A tyrosine, flanked by valine and threonine in a β-strand, lies at the heart of a site on a head-tail adaptor protein from Bacteroidales. This protein is the target, and the binder is a nanobody. All structures and effects on binding described here are a model's presumably reasonable guesses, and none is measured.

Target sequence: MRAGLLREILVFEELQSVTSPSGAVKKEYAKVYTCKGYKKKLSPIRDANGINAMEEFTGNTLVFQMRYHPVINEKQRVLYQGYYYSISLLDRQISDNTYLVTLLKINT

Starting nanobody: EVQLVESGGGLVQPGGSLTLSCAASGSISNILRLAWYRQAPGKKRELVAGILKLGRKNYMDSVKGRFTISRDNAKNSVYLQMNSLRAEDTAVYYCTALIDYYSREESVSYWGQGTLVTVSS

Predicted complex (target, then binder):
């Protein structure tokens, strides 16, 4: 990993119940974690495992590698470069204590 | 630059209760999460309970209903009320804080040195 060269900033947010001053309960997103991730590049020639044309065609899917942290879960959303993403896959790599995280852009 | 100080550990009989406390001091900014972990000899460290900034709590299954986590934001403190203690709860309990700094691009975790809880007759 080229940790000192290219580092993408990921902000994880979780929907939480908040009681307003009037006593009403509403849900709002709040930040729960910020980390740096390594954006995985998808190579059409080098990816024989079936990264499909839909991911390349749409540009809506991103894959990051980052360090494991127990606060992260798949129900959170991610803010990256001004856009929100849902977590479609949160894959723990036990051997090096990392996550491989697949993000899907949330449509407006 | 943040120090976490745990207290409240000790020896207690099965079925007894203890309250653990943890106070954060130093260069404190936005505390996103406070949590208690425990580690028994020869075992992996495990999450016992966590509490997010806005109050959402989570517990490991074996302590649910017996342990209660709470936080006092004014004192930057977290508490773990442990009731109906069992021998299997014997461990060193660690406080941890996840803190976000405006000047940094990553959240930073801080850990206390731990407090021993022994449940034994």
């Amino acid at each position: 990993m080229r940790a000192g060269l290219l580092r993408e900033i990921l902000v994880f947010e979780e929907l939480q119940s908040v009681t307003s001053p009037s006593g009403a309960v509403k849900k709002e997103y709040a930040k729960v974690y910020t980390c740096k991730g390594y954006k995985k590049k998808l190579s059409p020639i080098r990816d024989a495992n079936g990264i499909n044309a839909m991911e390349e065609f749409t540009g809506n899917t991103l894959v990051f590698q980052m360090r494991y942290h127990p606060v992260i879960n798949e129900k959170q959303r991610v803010l990256y470069q001004g856009y929100y993403y849902s977590i479609s896959l949160l894959d723990r790599q036990i051997s090096d204590n990392t996550y491989l995280v697949t993000l899907l852009k949330i449509n407006t | 630059e943040v120090q976490l100080v745990e207290s409240g550990g000790g020896l207690v009989q099965p079925g007894g209760s203890l309250t653990l406390s943890c106070a954060a001091s130093g260069s404190i900014s936005n505390i996103l999460r406070l949590a208690w972990y425990r580690q028994a000899p020869g075992k992996k460290r495990e999450l016992v309970a966590g509490i997010l900034k806005l109050g959402r709590k989570n517990y490991m299954d074996s302590v649910k209903g017996r342990f209660t986590i709470s936080r006092d934001n004014a004192k930057n403190s977290v508490y773990l009320q442990m009731n109906s203690l069992r021998a299997e709860d014997t461990a060193v309990y660690y406080c941890t804080a996840l803190i976000d700094y405006y000047s940094r691009e990553e959240s930073v975790s801080y850990w206390g040195q731990g407090t021993l809880v022994t449940v034994s007759s």

Residues are numbered sequentially along each chain, without an antibody numbering scheme. The tyrosine is target Y33, and the nanobody's third binding loop, CDR3, runs beside its strand and reaches a neighboring target loop bearing H69 and V71. CDR1 touches target K31, V32 and V71, while CDR2 meets target E14, Q16, A30 and V32. Each variant is made from, and compared with, the best design so far, called the template.

## Variant 1: L54Q

The L54Q mutant is predicted to bind the target far less avidly than the template. Binder L54, in CDR2, rests against target A30, whereas the glutamine variant has no reliable docked structure. A polar amide is probably a poor partner for the methyl group of alanine. Leucine stays.

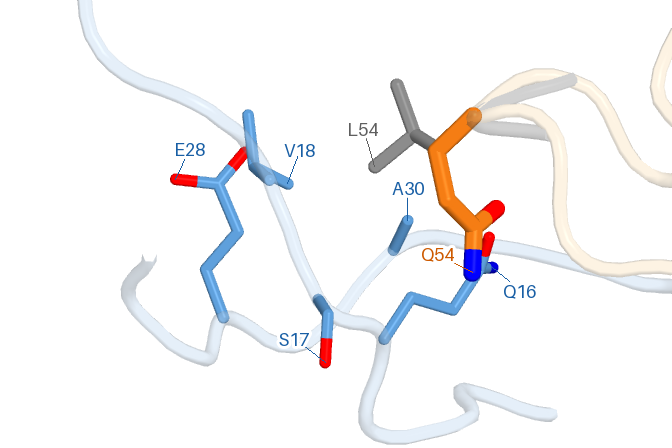
L54Q is laid onto the template's pose near target Q16, S17, V18, E28 and A30, with the old side chain gray, the new one orange and target residues blue. Only one of the repeated predictions is pictured each time, with dashes for its possible hydrogen bonds; the text follows the consensus of the predictions, so the two can differ.

## Variant 2: S107V

Assuming the binder acquires S107V, the complex is expected to be much less stable. Binder S107, in CDR3, lies against target Y33 and makes two hydrogen bonds to the backbone of target T34, one through its own backbone. The valine variant cannot be placed with confidence. Valine lacks a hydroxyl, and its branch may crowd the closely paired backbones, so serine is kept.

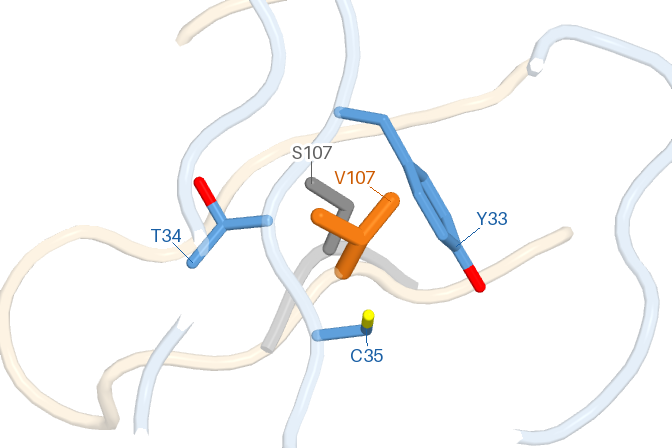
S107V is laid onto the template's pose beside target Y33, T34 and C35.

## Variant 3: E105Y

For binding to the target, E105Y is predicted to be beneficial. Binder E105, in CDR3, touches target I9 and forms a salt bridge with target K36; tyrosine keeps only the I9 contact. Meanwhile, binder D100 gains a hydrogen bond to target T34, and binder E106 loses its packing against target C35 and K36. An aromatic ring may suit the nonpolar isoleucine well enough to offset the lost salt bridge, though the neighboring shifts could also matter. This variant becomes the template.

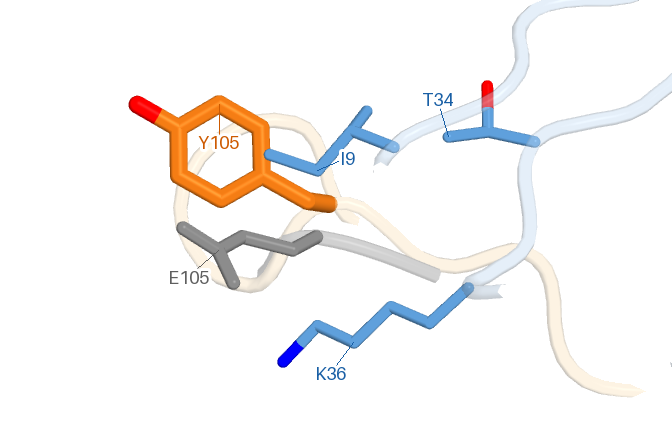
E105Y is shown with target I9, T34 and K36.

## Variant 4: Y105M

The Y105M mutant is expected to bind far less avidly than the template. Where binder Y105 leans on target I9, methionine leaves the whole binding arrangement uncertain. Since methionine is nonpolar, hydrophobicity alone seems insufficient here. Tyrosine remains.

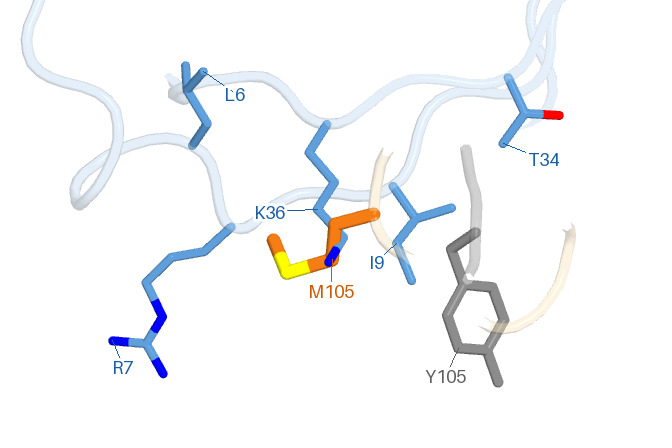
Y105M is laid onto the template's pose near target L6, R7, I9, T34 and K36.

## Variant 5: E106D

With E106D in the binder, the modelled complex is much less stable. Binder E106, in CDR3, only grazes target T34, and aspartate likewise grazes target T34 and C35. The hydrogen bond from binder D100 to target T34 disappears. These small changes do not readily explain so large a penalty for a shorter side chain of the same charge. The replacement is dropped.

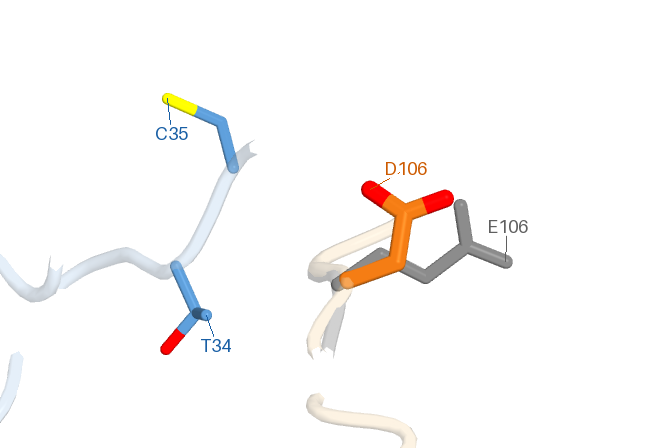
E106D is shown with target T34 and C35.

## Variant 6: E106Y

For predicted binding, E106Y is strongly detrimental. The light touch of binder E106 on target T34 gives way to a complex with no dependable geometry. Together with the aspartate result, this suggests that both the length and the chemistry of glutamate matter, despite its sparse contacts. The template is unchanged.

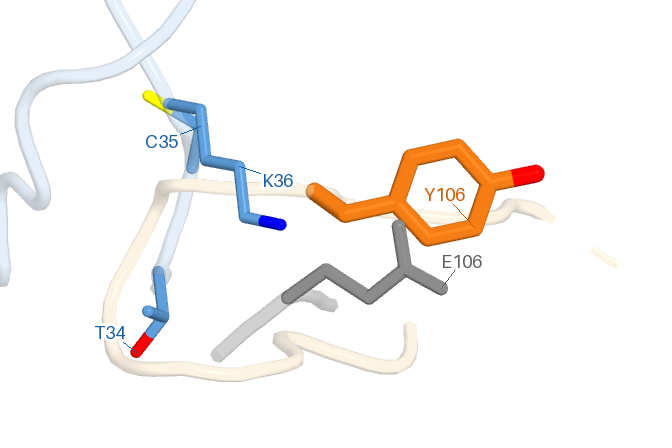
E106Y is laid onto the template's pose beside target T34, C35 and K36.

## Variant 7: Y105V

The Y105V mutant is predicted to bind much more weakly than the template. Binder Y105 reaches target I9, but no trustworthy placement emerges with valine. A short, branched side chain may fail to span the gap or may alter the shape of the loop. Tyrosine is again retained.

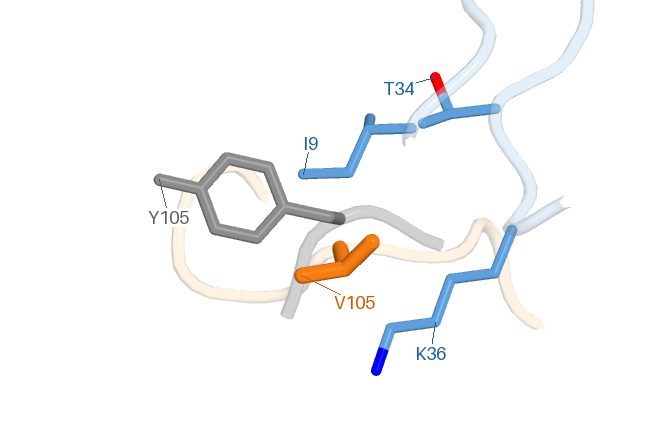
Y105V is shown with target I9, T34 and K36.

## Variant 8: S109N

If the binder acquires S109N, the complex is expected to be far less stable. Binder S109, in CDR3, hydrogen-bonds to target H69, while the asparagine variant cannot be docked convincingly. Asparagine can also form hydrogen bonds, so the difficulty may lie in the reach or orientation of its amide. It is not carried forward.

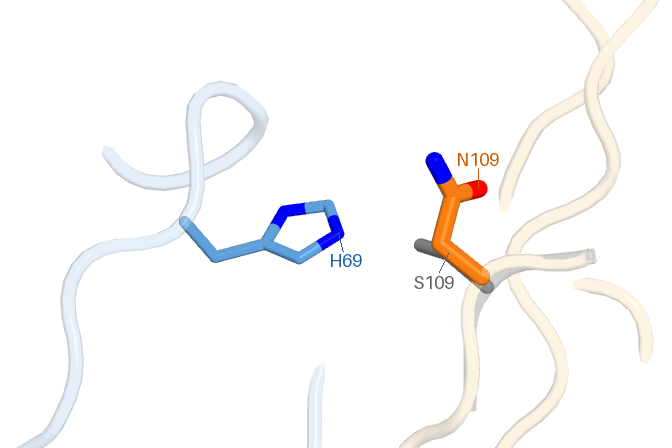
S109N is laid onto the template's pose beside target H69.

## Variant 9: G55Y

For binding to the target, G55Y is computed to be highly detrimental. Binder G55, in CDR2, has no consistent target contact, and the tyrosine variant has no well-defined bound position. Direct contacts therefore offer no explanation. Glycine permits backbone angles that other residues resist, and it may shape the turn between binder L54 and R56. It stays in the template.

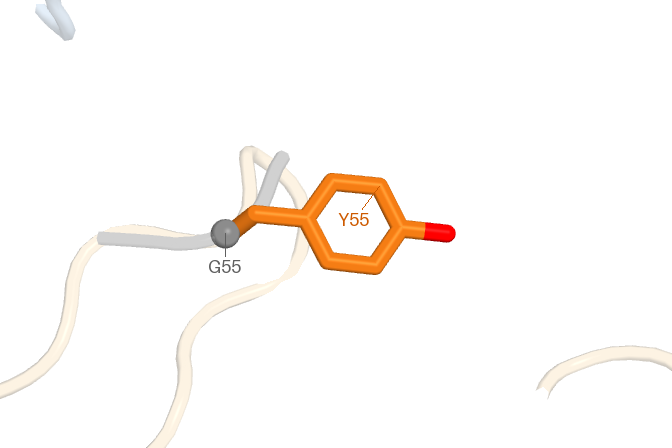
G55Y is laid onto the template's pose, with no target residue close enough to be drawn.

## Variant 10: S109E

The S109E mutant is predicted to bind the target more avidly than the template. Glutamate preserves the hydrogen bond that binder S109 makes to target H69. A carboxylate is a strong acceptor and would also attract any positive charge on the histidine, so the gain may come from a stronger interaction with the same partner. The template now carries E105Y and S109E.

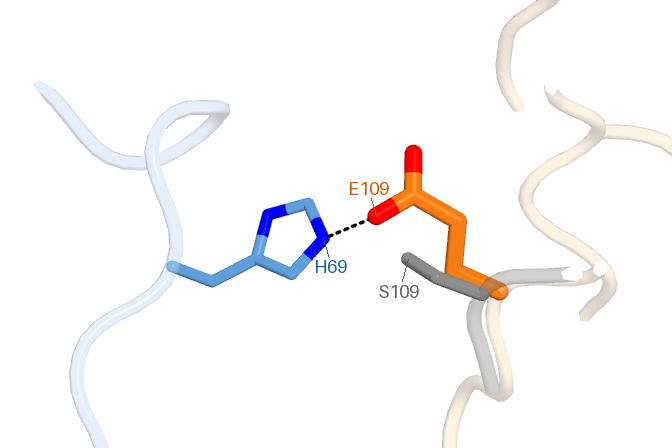
S109E is shown with target H69.

## Variant 11: Y105K

Assuming the binder acquires Y105K, the modelled complex is about as stable as before. Lysine contacts target I9 as tyrosine does, and binder L54 gains a contact with target V18. An aromatic ring thus seems dispensable in this template, perhaps because lysine also offers a long hydrocarbon portion with a polar tip. With no clear gain, the template keeps Y105.

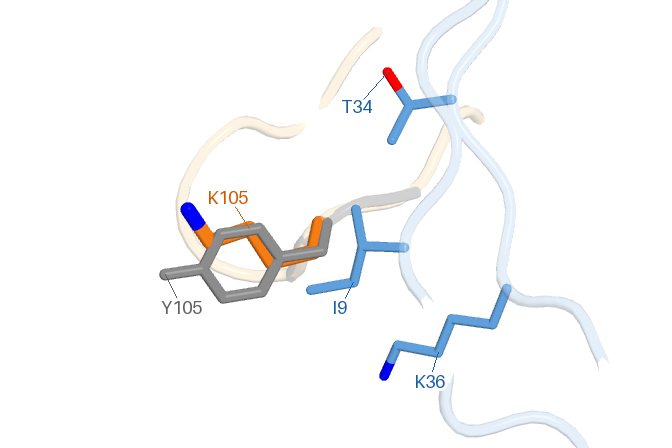
Y105K is shown with target I9, T34 and K36.

## Variant 12: D100W

For predicted binding, D100W is severely detrimental. Binder D100, in CDR3, lies against target K31, forms a salt bridge with it and hydrogen-bonds to target T34. Tryptophan yields no credible bound structure. It removes the negative charge and adds considerable bulk, either of which could be responsible. Aspartate is kept.

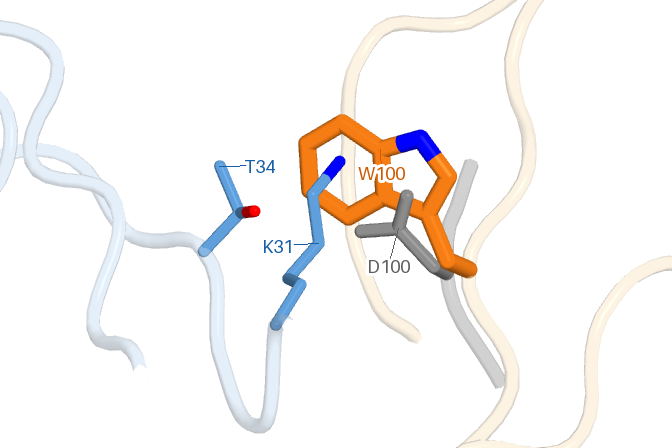
D100W is laid onto the template's pose near target K31 and T34.

## Variant 13: Y105D

The Y105D mutant is expected to bind less avidly than the template. Aspartate still touches target I9, and binder L54 picks up target V18, just as in the lysine variant. Contacts alone do not separate the two results, but a carboxylate close to isoleucine may be unfavorable, which also fits the advantage of tyrosine over glutamate. Y105 remains.

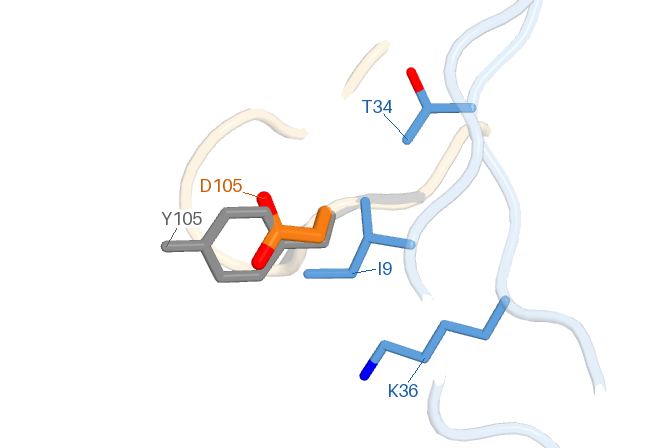
Y105D is shown with target I9, T34 and K36.

## Variant 14: S107T

With S107T, the complex is predicted to be much less stable. Threonine preserves the contact with target Y33 and both hydrogen bonds to target T34, and it also presses against T34. Binder L54 and E109 gain packing against target V18 and H69, respectively, while binder D100 loses its hydrogen bond to target T34.

Added contacts need not make a better interface. Threonine and valine both branch at the β-carbon, so their shared penalty suggests that this position has little room for a branch, even when the hydroxyl survives. Serine stays.

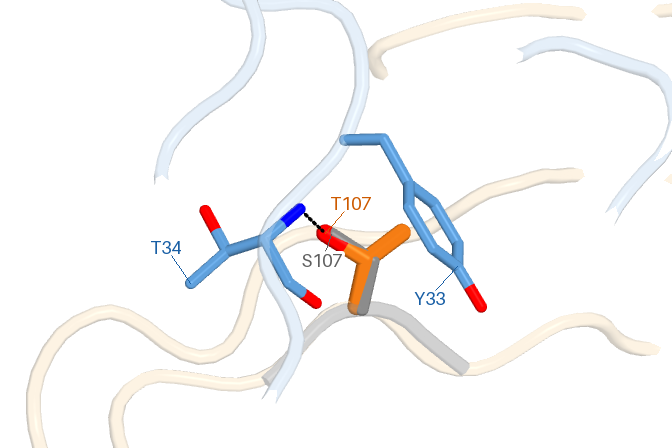
S107T is shown with target Y33 and T34.

## Variant 15: L52I

For binding to the target, L52I is predicted to be roughly neutral. Binder L52, in CDR2, sits against target Q16 and V32. Isoleucine retains only Q16, while binder framework residue L47 gains a contact with target P70. The loss and gain may offset each other, and the template keeps leucine.

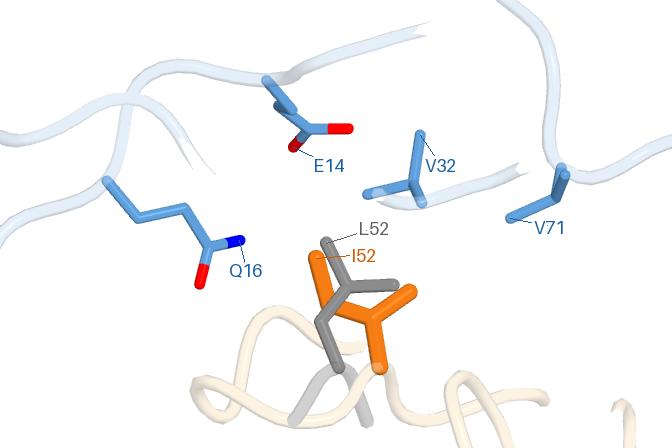
L52I is shown with target E14, Q16, V32 and V71.

## Variant 16: Y102G

The Y102G mutant is expected to bind more avidly than the template. Binder Y102, in CDR3, merely brushes target K31, and glycine brushes target K31 and T34. The larger changes lie elsewhere: binder S103 gains a hydrogen bond to target K31, binder E106 settles against target C35, and binder L47 meets target P70. In exchange, binder D100 loses its hydrogen bond to target T34, and binder Y105 its packing against target I9.

Replacing a little-used ring with flexible glycine probably lets the loop seat differently along the strand. This variant becomes the template.

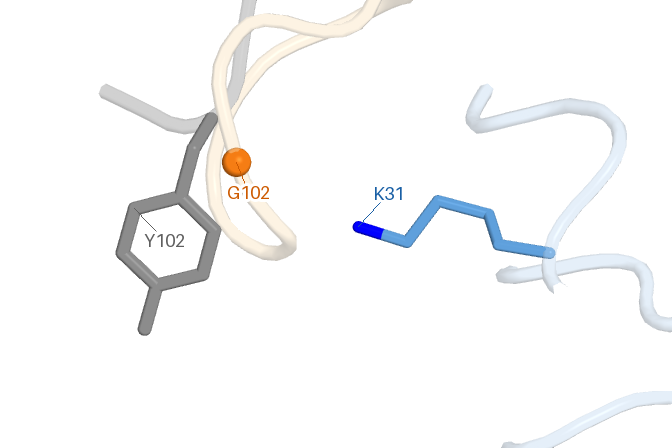
Y102G is shown with target K31.

## Variant 17: E109F

Assuming the binder acquires E109F, the computed complex is far less stable. Binder E109 hydrogen-bonds to target H69, whereas the phenylalanine variant finds no convincing position on the target. Its bulky ring has no polar group to replace that bond, a plausible cause of the loss. Glutamate is retained.

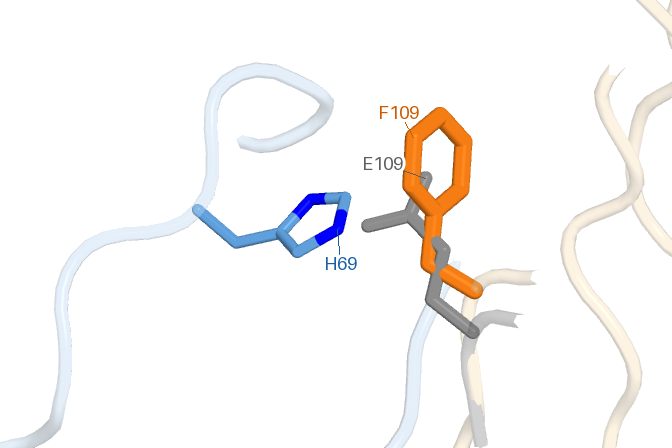
E109F is laid onto the template's pose beside target H69.

## The resulting design

The best design of the series carries Y102G, E105Y and S109E. It is predicted to bind far better than the starting nanobody, and its interface is modelled with confidence.

Final nanobody: EVQLVESGGGLVQPGGSLTLSCAASGSISNILRLAWYRQAPGKKRELVAGILKLGRKNYMDSVKGRFTISRDNAKNSVYLQMNSLRAEDTAVYYCTALIDYGSRYESVEYWGQGTLVTVSS

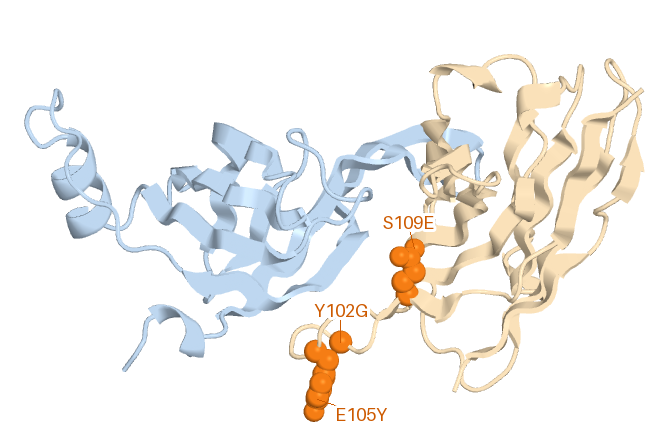
The whole final complex is shown with the target pale blue, the binder pale orange and the side chains that differ from the start as orange spheres.

## What the target favors

The predictions favor a CDR3 that lies closely along the target strand from K31 to K36. Binder position 107 needs a small, unbranched serine, which rests on target Y33 and bonds to the backbone of T34. Binder D100 and S103 supply acidic and polar partners for target K31, and a full-length glutamate at binder position 106 meets target C35 and K36, hydrogen-bonding to the backbone of the latter. Within the same loop, glycine is preferred to tyrosine at 102, and glutamate at 109 is the best partner tried for target H69. Binder position 105 favors tyrosine or lysine, although those comparisons precede Y102G and the loss of its packing against target I9.

Nonpolar contacts surround these polar ones. Binder L98 lies against target Y33, H69 and V71, binder L32 against target K31 and V32, and binder L47 against target P70. Binder R33 touches target V71, and binder R56 pairs with target E14. None of these five positions is varied, so their preferences remain open. In CDR2, L52 and L54 both meet target Q16 in the final model; 52 also accepts isoleucine, and 54 prefers leucine to glutamine.

On the binder, the predictions argue against β-branching at 107, large aromatic residues at 55, 100, 106 and 109, aspartate at 106, asparagine at 109, and methionine, valine or an acidic residue at 105.